Biochemist: A tyrosine on a helix near the C-terminus is the landmark of this site on DNA-3-methyladenine glycosylase 1 from Microbulbifer. The binder is a nanobody, numbered sequentially rather than by an antibody scheme.

The target sequence: MRSFDDIEAPVIERFGSRKALDAELAKPKSKAVLRKVPDDRWLSEASRAVMQAGFNWTVVRKKWSRIEEIFHGFDLHHCAFMPDEGLEDVMKQDGMIRHWAKTKAIRDNATFFFELSRSHNGLGNYFASWEPTSYVENLRALQKGGSRLGGRTGQIFLRRMGVDSPIFSPDMVLALVREGVVLKSPSSKKDLTAVQEALTQWQSESKRSLNEISQILAYSVG

The starting nanobody: QVQLVESGGGSVQAGGSLRLSCAASGYLLKRSAIAWFRQAPGKGDERVAVIFRRTGVANYADSVKGRFTISQDNAKNTVYLQMNSLKPEDTALYYCASGVDGGFDELFENWGQGTQVTVSS

How do they meet?

Structural biologist: CDR2 lies against target F15, E24 and that tyrosine, Y219. CDR3 spans target W57, I156 and I167 and the arginines R48, R152, R159 and R160. All the structures and outcomes here are computed predictions, untested by experiment.

Biochemist: What happens with G102Y, F104Y and D105E together in CDR3?

Structural biologist: That variant comes out far behind the start in the prediction. Originally, G102 grazes target Y219, F104 rests on a patch including target I167 and A218, and D105 meets target W57. All three side chains grow, so crowding is plausible, but the variant has no reliable pose and no single swap can be blamed.

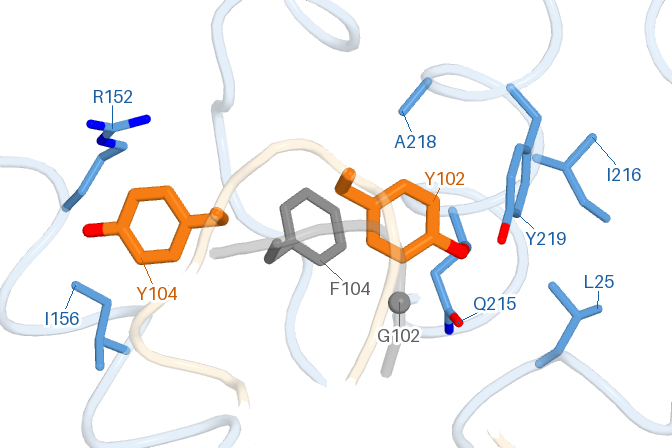
F104Y and G102Y, with old side chains gray, new ones orange, and target residues including R152, Q215 and Y219 blue. Throughout, dashed lines are the polar contacts of just the one model drawn; the discussion ignores those that don't recur across predictions.

Biochemist: And L107R, also in CDR3?

Structural biologist: Predicted affinity decreases sharply. The leucine lies against target R159 and I167. The variant cannot be placed with confidence, but I would infer that a positive charge is unwelcome between an arginine and a hydrophobic side chain.

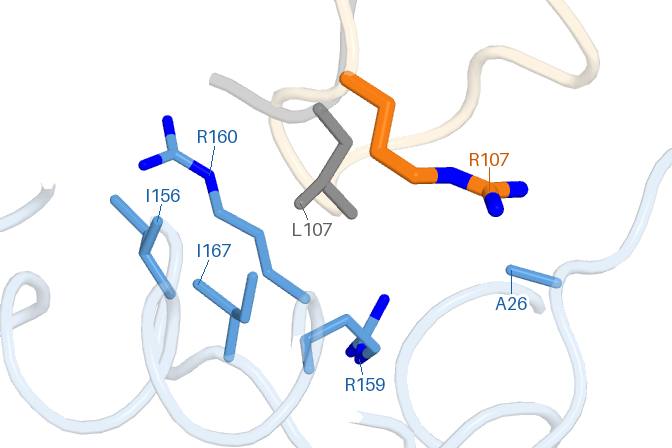
L107R beside target R159, R160 and I167.

Biochemist: What about F52G and T55D in CDR2, with E109L in CDR3?

Structural biologist: They are predicted to weaken binding greatly, leaving no dependable pose. Glycine removes the ring that touches target F15, E24 and Y219. Aspartate puts an acid where T55 hydrogen-bonds to target E24, and leucine cannot form E109's salt bridges to target R48 and R160. Any of these could contribute.

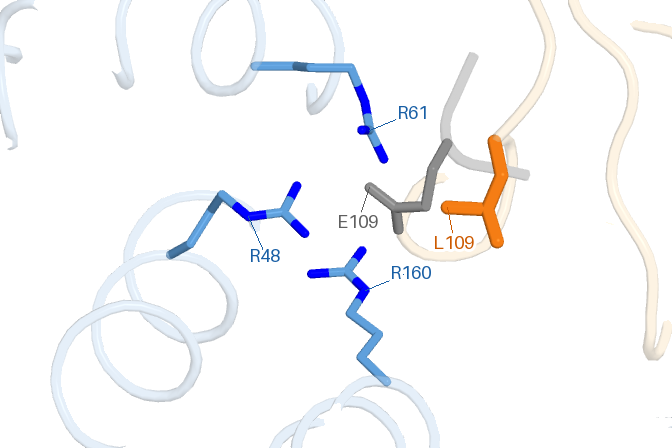
E109L with target R48, R61 and R160.

Biochemist: How does F52Y fare alone?

Structural biologist: It falls far behind in the prediction. Tyrosine adds only a hydroxyl, so perhaps the space among target F15, E24 and Y219 cannot accept a longer ring with a polar tip. The modelled arrangement is too uncertain to confirm that.

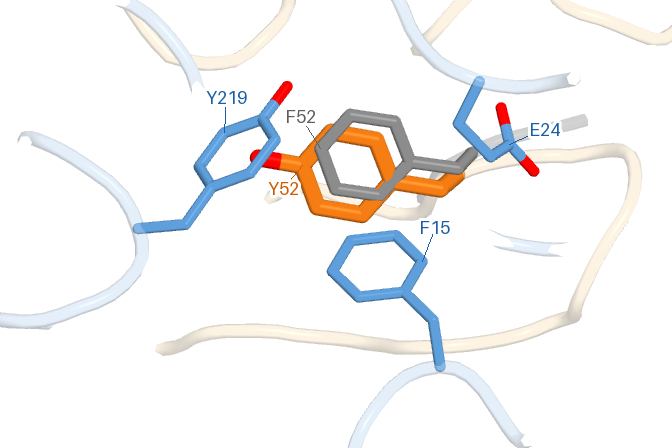
F52Y among target F15, E24 and Y219.

Biochemist: And D101R in CDR3?

Structural biologist: There is a large decrease in predicted affinity, so the start remains the incumbent. D101 touches target A26 and Q215 and forms a salt bridge with target R159. Reversing the charge probably turns attraction into repulsion, though the new contacts cannot be assigned.

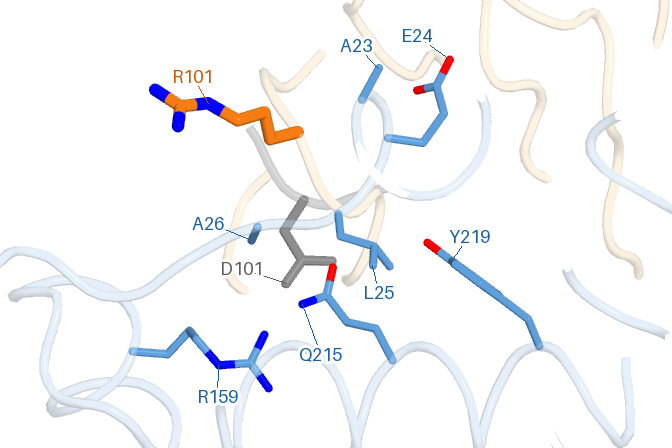
D101R near target A26, R159 and Q215.

Biochemist: What do V100Q, F104D and E106A do in that loop?

Structural biologist: This variant comes out ahead in the prediction and becomes the incumbent. D104 gives up much of the phenylalanine's packing, keeps target I167 and S169, and takes over the salt bridge to target R152 from E106. A106 still touches target W57 and I156 and retains the backbone hydrogen bond to target R160. Position 100 stays peripheral, while binder V57 gains contact with target R14. The acid may be better placed at 104, but the swaps are not separated.

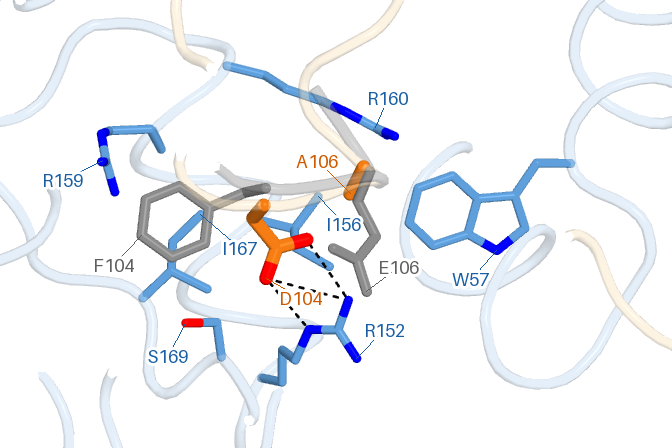
F104D and E106A with target W57, R152, I156 and I167.

Biochemist: On that background, what about F52Q?

Structural biologist: Binding is predicted to weaken. Glutamine hydrogen-bonds to target Y219 but loses the ring's packing. Nearby, binder R54 loses its contact with target A23 and its backbone hydrogen bond to target E24, and binder T55 leaves target A20. Binder D105 gains contact with target W57, apparently too little to compensate.

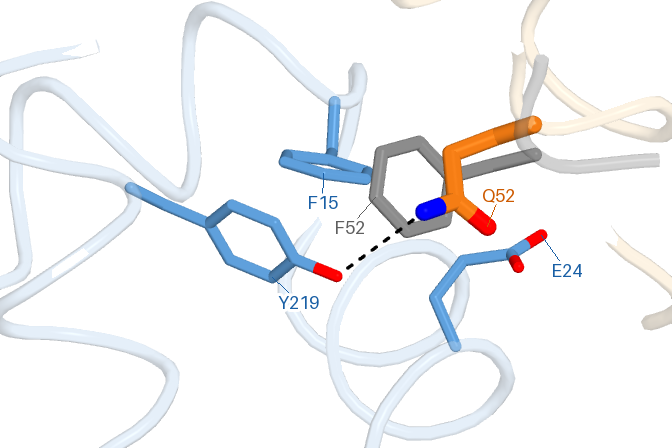
F52Q beside target F15, E24 and Y219.

Biochemist: And F52I?

Structural biologist: It also comes out behind in the prediction. Isoleucine reaches the same target residues as phenylalanine, yet binder R54 and T55 suffer the same losses as with glutamine. Gains elsewhere, including a salt bridge from binder D105 to target R152, do not rescue it. The flat ring may seat CDR2 in a way that hydrophobicity alone cannot.

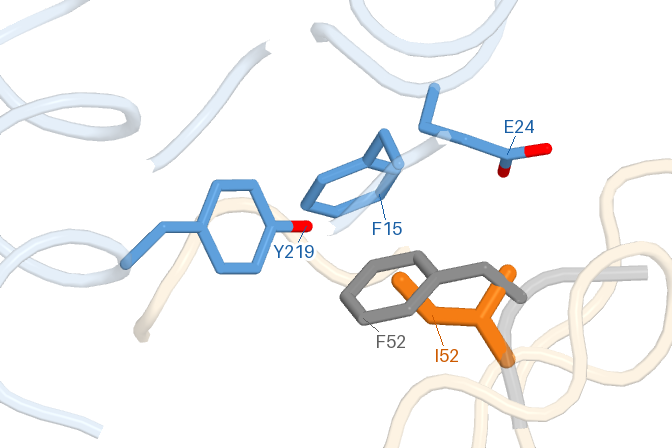
F52I with target F15, E24 and Y219.

Biochemist: What does G103S do in CDR3?

Structural biologist: Predicted affinity increases, and the swap is kept. The incumbent's glycine only brushes target S169, A218 and Y219, whereas serine settles against target Q215 and Y219. A small side chain seems to fill unused space along that helix.

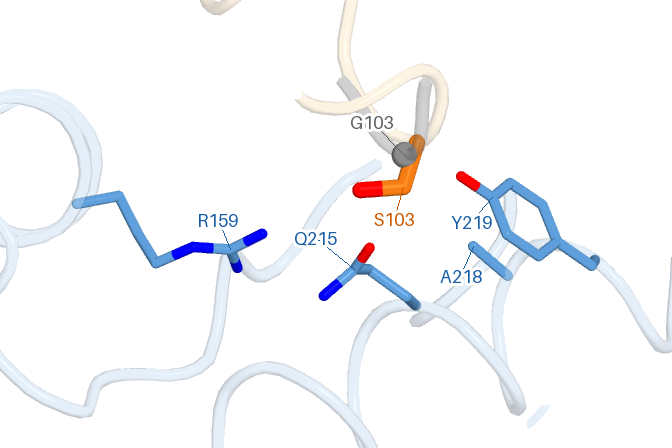
G103S near target Q215, A218 and Y219.

Biochemist: How about A106I?

Structural biologist: That is predicted to weaken binding substantially. Isoleucine keeps alanine's contacts with target W57, I156 and R160 and also reaches the target's Q52. However, the pose shifts, and binder D104 loses its packing against target S169. The branched side chain may lever the loop out of place.

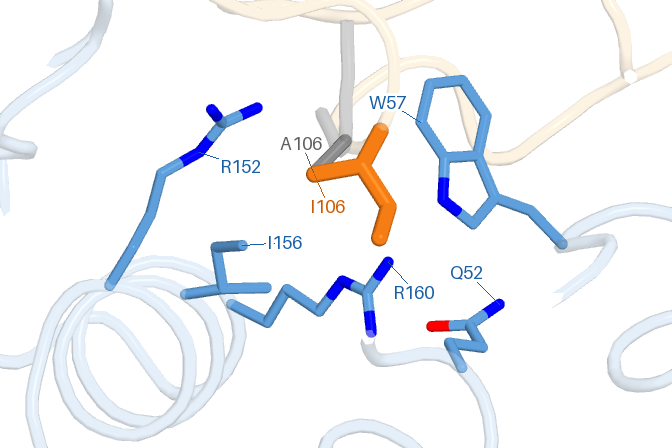
A106I among target Q52, W57, I156 and R160.

Biochemist: And R54S in CDR2, combined with D101E and E109R?

Structural biologist: The prediction puts it far behind the incumbent, without a trustworthy pose. Serine shortens a side chain lying against target A23 and E24, and glutamate lengthens the acid paired with target R159. E109R removes a like-charge encounter with target E45 but puts a positive charge where target R48 and R160 had an acidic partner. That reversal is a plausible cause, though it is not isolated.

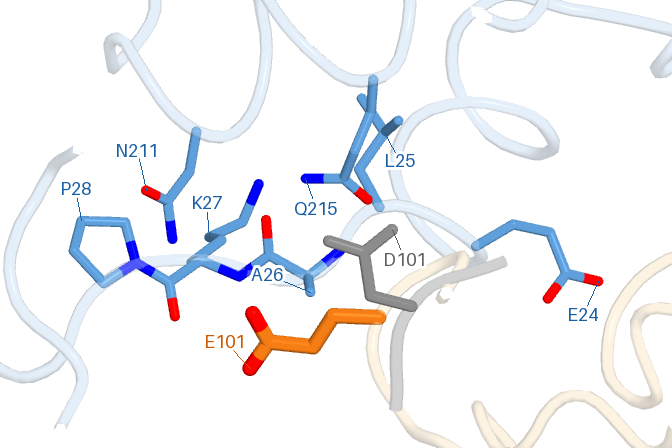
D101E, with the variant laid onto the earlier design's pose, near target A26, K27 and Q215.

Biochemist: What happens with L107W?

Structural biologist: Predicted affinity decreases steeply. Tryptophan keeps leucine's partners, target R159 and I167, and adds target I156 and R160, while binder D101 loses contact with target A26. The contacts alone do not explain so large a drop; the bulky ring may strain the loop.

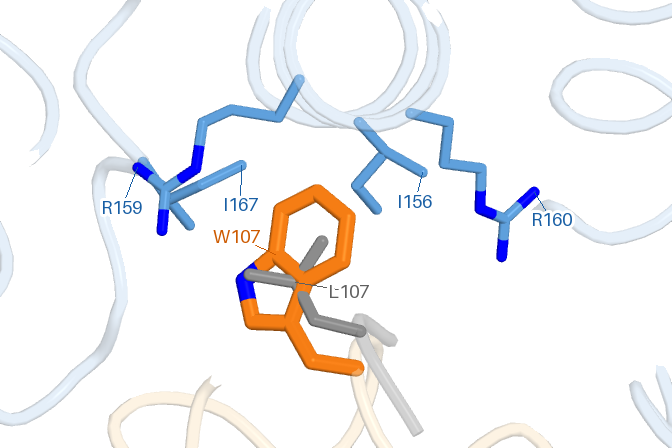
L107W against target I156, R159, R160 and I167.

Biochemist: And G102A?

Structural biologist: This swap is predicted to strengthen binding and joins the incumbent. Both residues make the same backbone hydrogen bond to target Y219, so the contacts offer no explanation. Alanine restricts backbone flexibility, which might steady CDR3 in its bound shape.

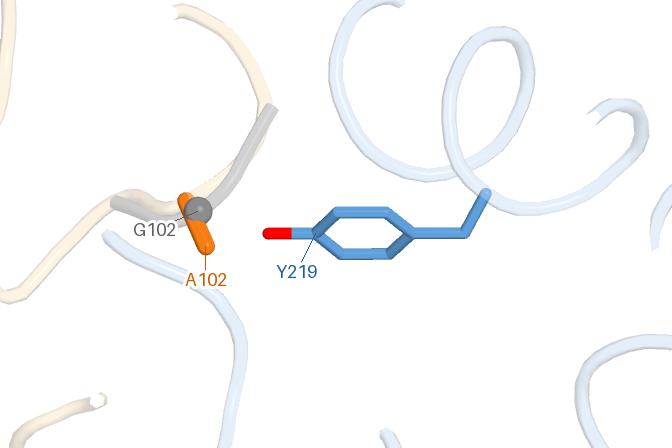
G102A beside target Y219.

Biochemist: What about R54N in CDR2?

Structural biologist: Predicted affinity is essentially unchanged, and the incumbent keeps arginine. Asparagine preserves the packing and backbone hydrogen bond with target E24, and trades packing against target A23 for a hydrogen bond to its backbone. Binder T55 loses contact with target F15. These differences may roughly cancel.

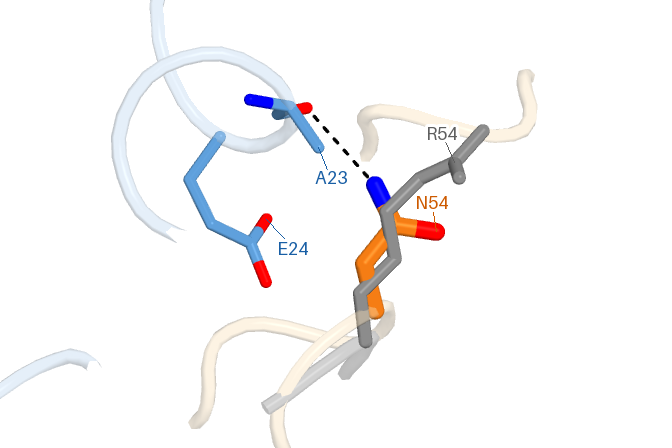
R54N with target A23 and E24.

Biochemist: Which design is best overall?

Structural biologist: The one carrying V100Q, G102A, G103S, F104D and E106A, all in CDR3. It comes out far ahead of the start in the prediction, with a confidently modelled interface.

Its sequence: QVQLVESGGGSVQAGGSLRLSCAASGYLLKRSAIAWFRQAPGKGDERVAVIFRRTGVANYADSVKGRFTISQDNAKNTVYLQMNSLKPEDTALYYCASGQDASDDALFENWGQGTQVTVSS

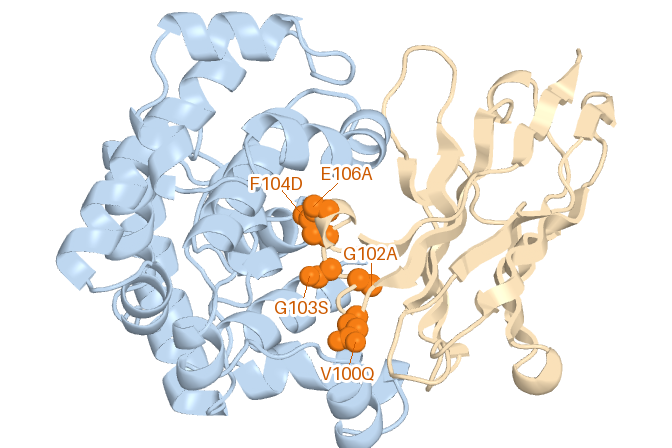
The whole final complex, with the target pale blue, the binder pale orange and side chains that differ from the start as orange spheres.

Biochemist: So what does this target want from a binder?

Structural biologist: In CDR2, the predictions favor phenylalanine at 52 against target F15, E24 and Y219. Binder T55 and the backbone at 54 hydrogen-bond to target E24, with arginine or asparagine serving about equally at 54.

In CDR3, the favored design sets acids against arginines: D101 with target R159, D104 with target R152, and E109 with target R48 and R160, although the evidence for 104 and 109 comes only from combined swaps. Between them, the predictions favor compact residues: alanine at 102 and serine at 103 beside target Y219, alanine at 106 against target W57 and I156, and leucine at 107 against target R159 and I167.

They argue against arginine at 101 or 107, added bulk such as isoleucine at 106 or tryptophan at 107, and replacing the binder's F52, even with tyrosine.